Client: How can a nanobody grip a surface where greasy and aromatic side chains lie among acidic groups and polar loops? That is the problem posed by this Knr4/Smi1-like domain-containing protein from Bacilli.

The target sequence is: MWKENLNRVKKIEESYGDKINRGATNDEIAKFTKKIKKDLNIEFPKGYIEILKEINGLDFNGFVLYGVDEELMENRENIEQRVYGAIEYNEIWYDVEENKAYIFLGESNVSWYVYEKKTKLYWELDNPSGSEMYSFKKFSELFDKMLNDSLL

The starting nanobody is: QVQLVESGGGLVQAGGSLRLSCAASGFTISEYITYWYRQAPGKEREWVAAIYPFSSSTRYADSVKGRFTISRDNAKNTVYLQMNSLKPEDTAVYYCNVRPFRVSAGREEYWGQGTQVTVSA

The predicted pose of the binder on its target:
Amino acid sequence: MWKENLNRVKKIEESYGDKINRGATNDEIAKFTKKIKKDLNIEFPKGYIEILKEINGLDFNGFVLYGVDEELMENRENIEQRVYGAIEYNEIWYDVEENKAYIFLGESNVSWYVYEKKTKLYWELDNPSGSEMYSFKKFSELFDKMLNDSLL
Amino acid sequence: QVQLVESGGGLVQAGGSLRLSCAASGFTISEYITYWYRQAPGKEREWVAAIYPFSSSTRYADSVKGRFTISRDNAKNTVYLQMNSLKPEDTAVYYCNVRPFRVSAGREEYWGQGTQVTVSA
């Protein structure tokens, strides 16, 4: 489901001479998890982490999946997309106390893609109102919707 | 009184450069996410670039990556769009827009009046 849509995104990027990012390694994930716990006292949901092992961030048609911050990656050389770091962006989000109800996993010009700490649900929130528009139990379902919207 | 004022538009030959400014008054622009949008005649408004609150983090539309740079000068309360290697396809009215970077902000956002950019062949 989401892999089919990701493959469509990949083919479009390749048609323009671009490539989507590789998955994060287990060592990169370990550093990432340790650092966000230290810096922000949060733990990324496992469903998001599993997707990052397949693709470390995405920037396509204004739709952004945050990923393992570039400073934590091993041998980061230029043939893929820039990674918008999940720690970096959650630090920006967390300058506002009410945003701490969520862990931010991505964004677009019309939506924010989040995990709600209290309910353990994933949400697509409206940008800029913050209204809860769609909920999902699995990150893969939210990510699939994000990918499908990016392809329209 | 909250106000955003764009400036710096004009007529330029293809391959040329322009620098747009979005000056804010009545609020601190670095506390908001700032977008540049553009709208060509007969077209829908499209997103161009974003700069995030309290940081130098930025995003760009694919059509402008490598050519346009968004930046902010906090002392002047102003966001800029440096546009290089301009093409006739960049011809549009350019707008700045600011929004809170917070959940439960409601419909708070501000738009400028726009500044015309015309790129001749």
């Amino acid at each position: 489901m989401w892999k089919e849509n990701l493959n469509r995104v990949k083919k479009i990027e390749e048609s323009y001479g671009d490539k989507i990012n590789r998955g994060a390694t287990n060592d990169e994930i370990a550093k990432f998890t340790k650092k966000i716990k230290k810096d922000l006292n949060i733990e990324f949901p496992k469903g998001y982490i599993e997707i990052l092992k397949e693709i470390n961030g995405l920037d396509f048609n204004g739709f952004v999946l945050y990923g393992v911050d570039e400073e934590l990656m091993e041998n980061r050389e230029n043939i893929e997309q820039r990674v918008y770091g999940a720690i970096e962006y959650n630090e920006i989000w967390y300058d506002v106390e009410e945003n701490k109800a969520y862990i931010f996993l991505g964004e677009s010009n019309v939506s924010w893609y989040v995990y709600e700490k209290k309910t353990k649900l994933y949400w697509e929130l409206d940008n800029p109102s913050g209204s809860e528009m769609y909920s999902f139990k699995k990150f893969s379902e939210l990510f699939d919707k994000m990918l499908n919207d990016s392809l329209l | 009184q909250v106000q955003l004022v764009e400036s710096g538009g004009g007529l330029v030959q293809a391959g040329g450069s322009l620098r747009l400014s979005c000056a804010a008054s009545g609020f601190t622009i670095s506390e908001y996410i700032t977008y540049w949008y553009r709208q060509a005649p007969g077209k829908e408004r499209e997103w161009v670039a974003a700069i995030y609150p309290f940081s130098s983090s930025t995003r760009y539309a694919d059509s402008v990556k490598g050519r346009f740079t968004i930046s902010r000068d906090n002392a002047k309360n102003t966001v800029y769009l440096q546009m290089n290697s301009l093409k006739p396809e960049d011809t549009a009215v350019y707008y700045c827009n600011v929004r809170p970077f917070r959940v439960s902000a409601g419909r708070e956002e501000y738009w400028g009046q726009g500044t015309q950019v015309t790129v001749s062949a």

Consultant: It has to cover the nonpolar patches while giving the polar groups suitable partners. Here CDR2 lies against the target's Tyr89, Ile92 and Glu107, while CDR3 reaches Trp93, Asn99 and the loop around Pro128. Numbering is sequential along each chain, with no antibody scheme. All structures and binding effects we discuss are calculated, and none is measured. Each variant is compared with the parent sequence, the best design up to that point.

Client: What does Tyr52Ser do in CDR2?

Consultant: It is predicted to be very harmful. The binder's tyrosine rests against the target's Tyr89, Ile92 and Glu107, and hydrogen bonds to that glutamate. With serine, the nanobody cannot be placed reliably. Serine keeps a hydroxyl, but probably lacks both the reach and the surface for this job.

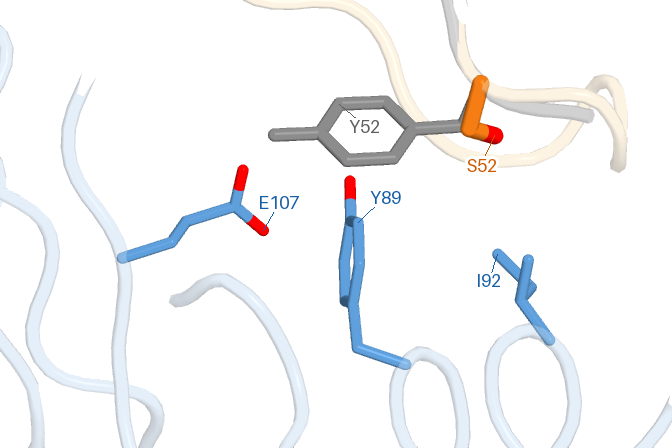
Tyr52Ser on the parent's pose near target Tyr89, Ile92 and Glu107, with the old side chain gray, the new one orange and target residues blue. Dashes in these pictures mark polar contacts in a single prediction; the description keeps to bonds found in a majority of the models.

Client: And Tyr35Glu/Gly106Tyr, in CDR1 and CDR3?

Consultant: That variant scores far below the parent sequence, with no dependable binding geometry. The binder's Tyr35 had hydrogen bonded to target Asn127, while its Gly106 only grazed target Pro128 and Ser129. Glutamate adds negative charge near an acidic surface and tyrosine may crowd the loop, but their effects cannot be separated.

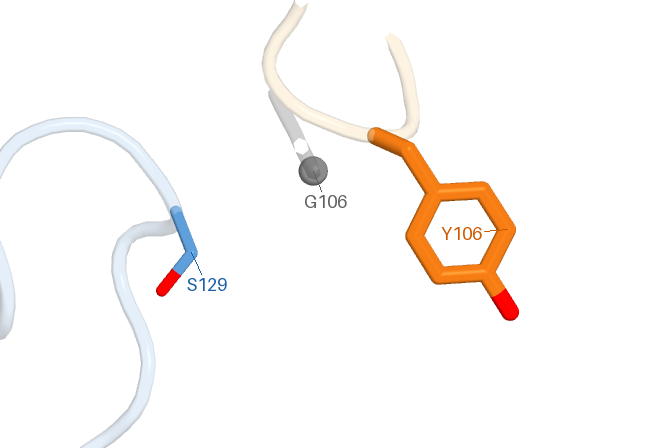
Gly106Tyr overlaid on the parent's pose, beside target Ser129.

Client: What about Val103Asn/Gly106Ser, both in CDR3?

Consultant: The pair is expected to hurt badly, and the binder's position becomes uncertain. Its Val103 had nestled among target Glu98, Asn99, Tyr102, Phe104 and Trp112, with a backbone hydrogen bond to Asn99. A polar amide may suit that partly aromatic niche poorly, though giving the glycine a side chain could also be responsible.

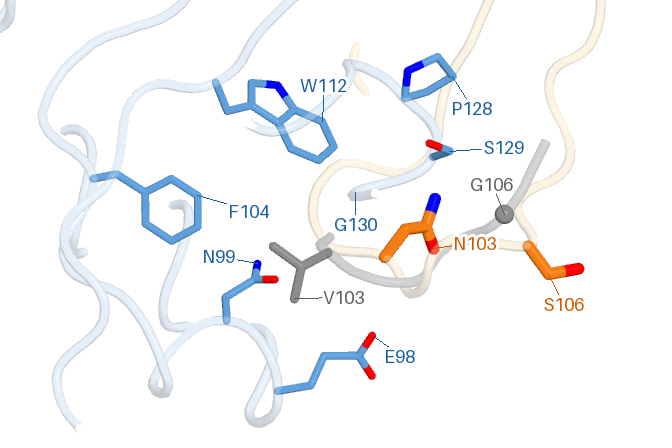
Val103Asn/Gly106Ser on the parent's pose, with target Glu98, Asn99, Phe104, Trp112 and Pro128 to Gly130.

Client: How does Ser104Asn fare in the same loop?

Consultant: It is predicted to stabilize the complex, and is carried forward. The serine only brushed target Glu98 and Ser129. Now the binder's Asn104 and Ala105 both form backbone-to-backbone hydrogen bonds with Ser129. Since these involve the main chain, asparagine may act by favoring a loop shape. The gain comes even though binder Val103 leaves target Phe104 and Trp112, and binder Pro53 eases off target Ile92.

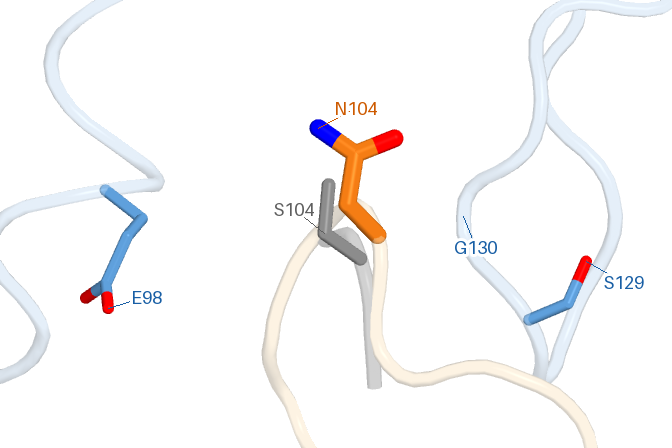
Ser104Asn with target Glu98, Ser129 and Gly130.

Client: What happens with Phe101Ile, also in CDR3?

Consultant: This is computed to be strongly unfavorable. The phenylalanine lay against target Ile92 and Trp93 and made a backbone hydrogen bond to target Asn99, whereas the variant has no trustworthy docking arrangement. Hydrophobicity alone seems insufficient: a branched side chain probably cannot replace the flat ring.

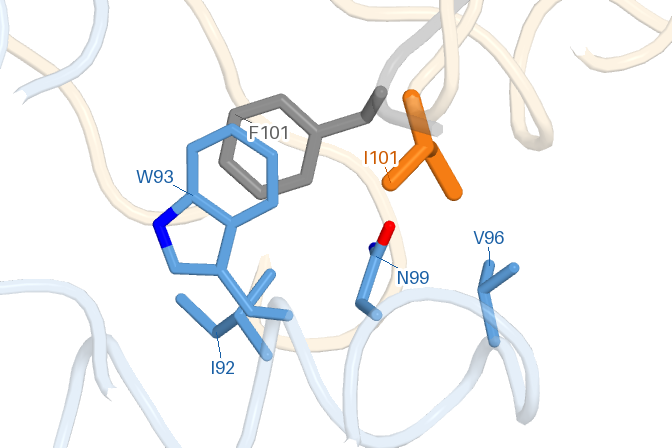
Phe101Ile superimposed on the parent's pose, near target Ile92, Trp93, Val96 and Asn99.

Client: And Phe54Asn in CDR2?

Consultant: It scores above the parent sequence and joins Ser104Asn. Either side chain only skims target Asp95, so local contacts explain little. Elsewhere, binder Arg59 recovers a hydrogen bond to target Asn109 that the starting design had. Possibly a small polar residue suits this acidic edge better than a ring with little to cover.

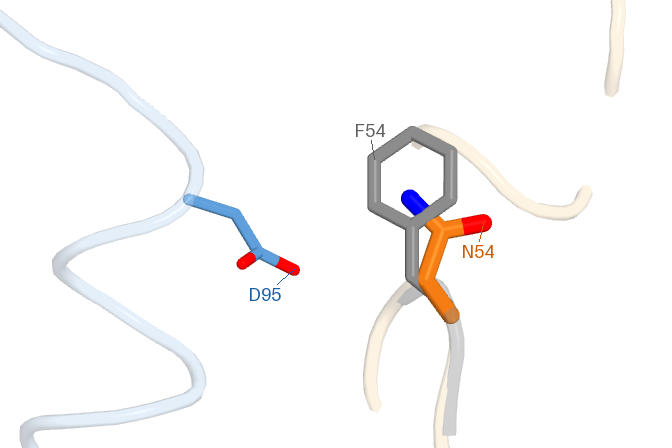
Phe54Asn beside target Asp95.

Client: What does Arg102Lys change in CDR3?

Consultant: It is predicted to be harmless but no real help, so arginine stays. Both side chains lie along target Val96 and Glu98, and lysine adds a salt bridge to the glutamate. An ion pair may bring little net gain when water competes for both charges.

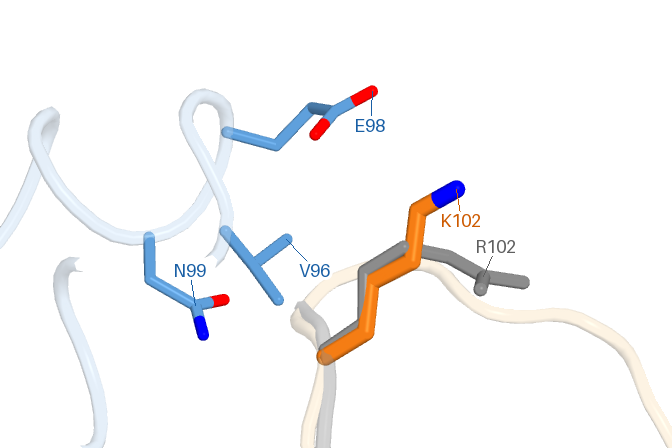
Arg102Lys with target Val96, Glu98 and Asn99.

Client: How about Pro100Trp, nearby in that loop?

Consultant: It is expected to hurt. Proline had only marginal contact with target Trp112. The tryptophan leans on target Val96, as binder Phe101 now does, and binder Asn104 gains a backbone hydrogen bond to target Gly130. Those added contacts do not explain the decline, though proline's rigidity may have helped organize the loop.

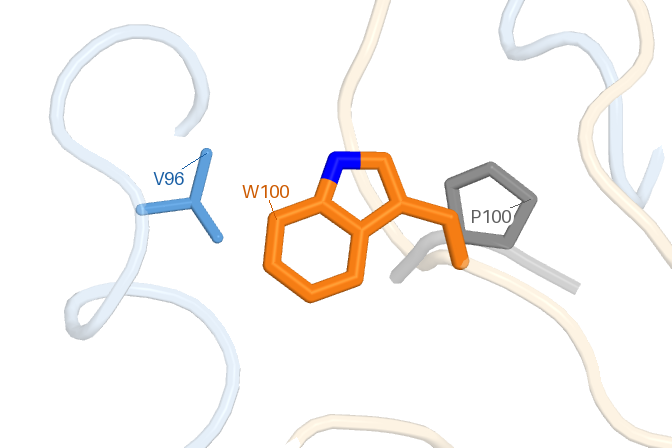
Pro100Trp next to target Val96.

Client: What of Tyr35His/Arg99Phe, in CDR1 and CDR3?

Consultant: Together they are predicted to destabilize the complex severely, leaving its geometry unresolved. Both original residues hydrogen bonded to target Asn127, and the arginine also bonded to the backbone of target Asn109 and lay against target Pro128. Histidine is shorter than tyrosine, and phenylalanine's ring cannot donate those bonds. Either loss could account for the result.

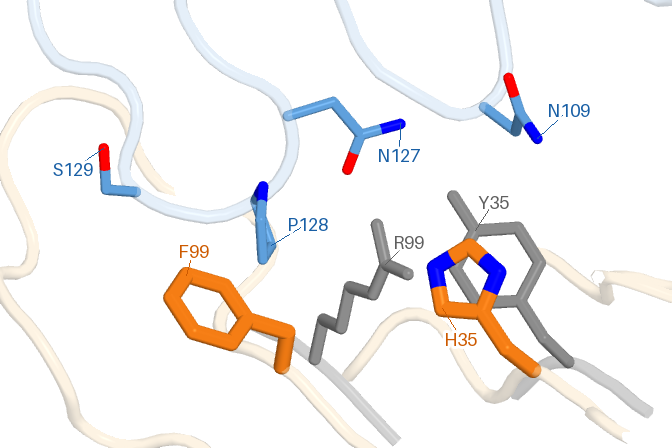
Tyr35His/Arg99Phe with target Asn109, Asn127, Pro128 and Ser129.

Client: Back in CDR2, what does Ser57Pro do?

Consultant: It scores far below the parent sequence. Serine hydrogen bonded to target Glu88 and touched target Tyr89. Proline keeps the Tyr89 contact and reaches target Ile92, but drops the bond. Binder Tyr52 and Ser55 lose Ile92, and binder Arg59 loses its bond to target Asn109. A new bond from binder Asn54 to target Asp95 does not compensate. Proline's constrained backbone may distort the loop.

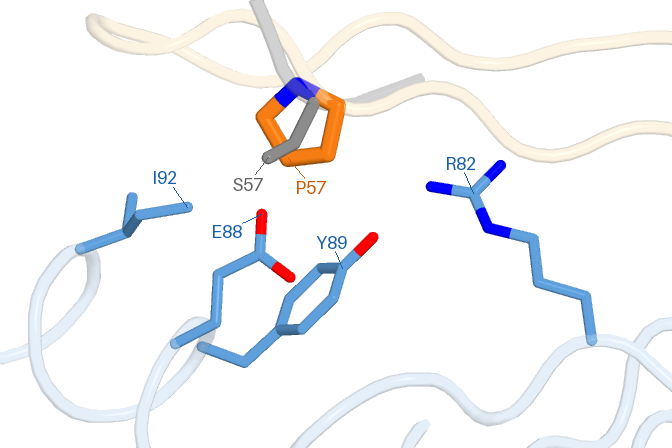
Ser57Pro with target Arg82, Glu88, Tyr89 and Ile92.

Client: And Ser57Ala/Thr58Asn?

Consultant: This pair is computed to be favorable and enters the parent sequence. Alanine stays against target Tyr89 without the hydrogen bond to target Glu88, so that bond appears dispensable, and its loss is unlikely to be the whole story for proline. Asparagine retains threonine's backbone bond to target Arg82 and adds one through its side chain. That is a plausible benefit, but neither substitution is tested alone.

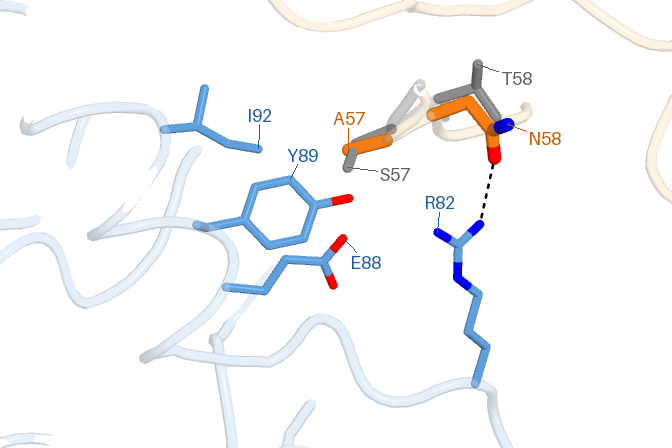
Ser57Ala/Thr58Asn with target Arg82, Glu88, Tyr89 and Ile92.

Client: What is the effect of Tyr52Arg/Arg107Leu, in CDR2 and CDR3?

Consultant: It is predicted to be very harmful, and no credible pose emerges. The substitutions remove the tyrosine that met target Tyr89, Ile92 and Glu107, along with the arginine that formed a salt bridge to target Asp126. The incoming arginine might pair with Glu107, yet probably fits less well than a ring. The blame cannot be apportioned.

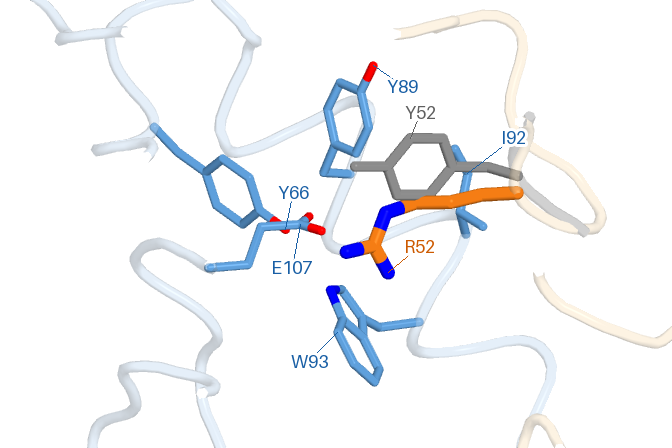
Tyr52Arg on the parent's pose, near target Tyr66, Tyr89, Ile92, Trp93 and Glu107.

Client: How does Arg102Phe compare with its parent?

Consultant: It scores far below it, and the nanobody's placement is again in doubt. Arginine lay against target Val96, a contact that gives no obvious reason to reject phenylalanine. Since lysine is tolerated, this position may need flexibility or positive charge near target Glu98.

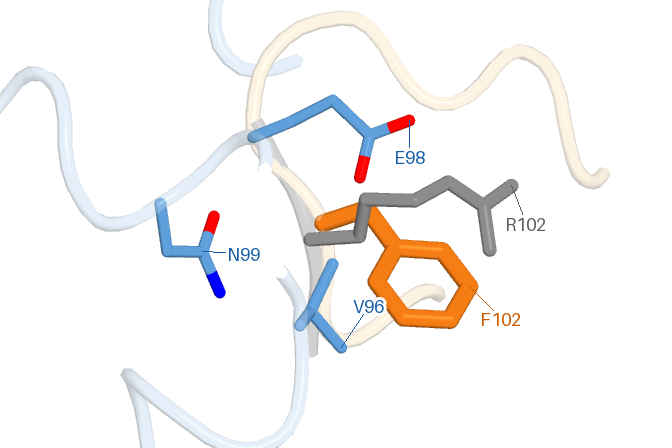
Arg102Phe with target Val96, Glu98 and Asn99.

Client: And Tyr52Phe?

Consultant: It is expected to hurt greatly. The ring still touches target Tyr89 and Glu107, but loses the hydrogen bond to Glu107 and the contact with target Ile92. Binder Asp62 moves away from the like charge of target Asp59, without rescuing the variant. Taken with the serine result, this suggests that the site needs ring and hydroxyl together.

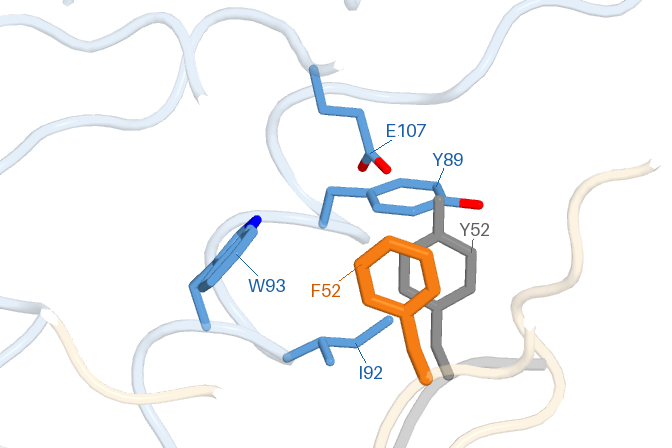
Tyr52Phe with target Tyr89, Ile92, Trp93 and Glu107.

Client: What about Asn54Thr/Gly106Leu, in CDR2 and CDR3?

Consultant: The combination is computed to be strongly unfavorable. Threonine, like asparagine, hardly meets target Asp95. The binder's Gly106 had a backbone hydrogen bond to target Ser129 in this parent, whereas leucine keeps no consistent contact. That points toward the glycine, perhaps for its backbone freedom, although it is only ever replaced alongside another residue.

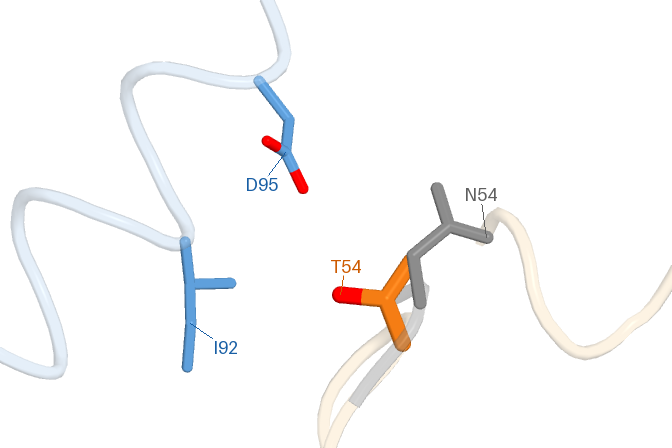
Asn54Thr with target Ile92 and Asp95.

Client: What does Pro53Arg do in CDR2?

Consultant: It is predicted to destabilize the complex greatly, with no well-defined pose. Proline made only glancing contact with target Ile92, too little to explain such a drop. It may instead hold the turn that positions binder Tyr52.

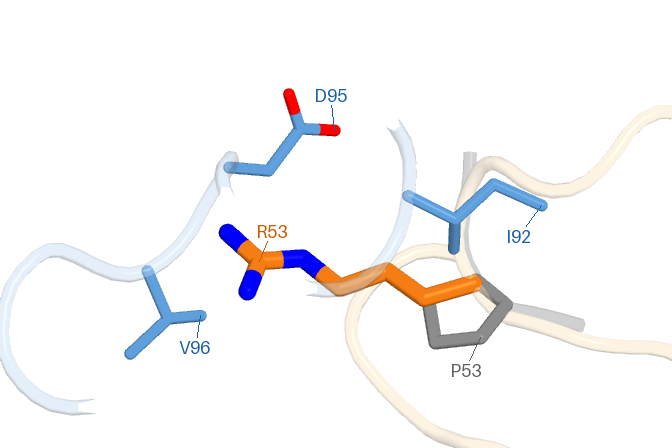
Pro53Arg overlaid on the parent's pose, near target Ile92, Asp95 and Val96.

Client: Which design comes out best overall?

Consultant: The one carrying Phe54Asn/Ser57Ala/Thr58Asn/Ser104Asn. It scores far above the starting nanobody, and its interface is predicted with confidence.

Its sequence is: QVQLVESGGGLVQAGGSLRLSCAASGFTISEYITYWYRQAPGKEREWVAAIYPNSSANRYADSVKGRFTISRDNAKNTVYLQMNSLKPEDTAVYYCNVRPFRVNAGREEYWGQGTQVTVSA

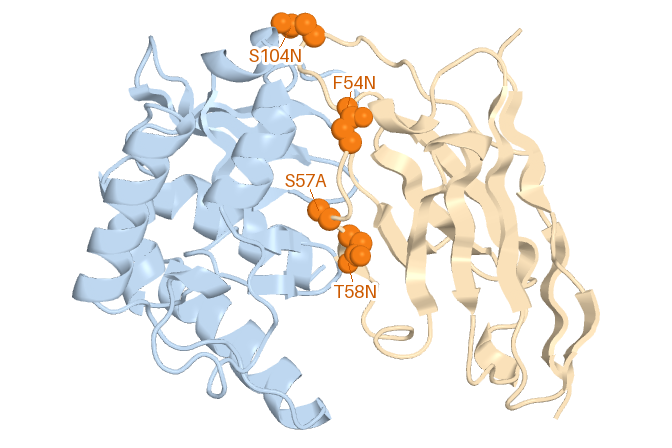
The whole final complex, with the target pale blue, the binder pale orange and side chains that differ from the start as orange spheres.

Client: So what does this target want from a binder?

Consultant: The predictions favor an aromatic center, with binder Tyr52 covering target Tyr89 and Ile92 while bonding to Glu107, and binder Phe101 against target Ile92 and Trp93. Nonpolar Val103 of the binder sits beside target Tyr102.

Around that center, they favor hydrogen bond donors and positive charges. Binder Tyr35 and Arg99 engage target Asn127, while binder Arg59, Lys65 and Arg107 pair with target Glu107, Asp59 and Asp126, respectively. Several of these roles rest on contacts or paired substitutions alone. Binder position 102 accepts arginine or lysine.

At the edges, the preferred binder has asparagine at 54, alanine at 57 with asparagine at 58 toward target Arg82, and asparagine at 104, where the backbone through Gly106 bonds to target Ser129. The predictions argue against trimming the central aromatics, replacing binder Pro53 or Pro100 with large residues, or putting proline at 57 or phenylalanine at 102, and more tentatively against replacing Gly106. Extra contacts alone are no assurance of better predicted binding.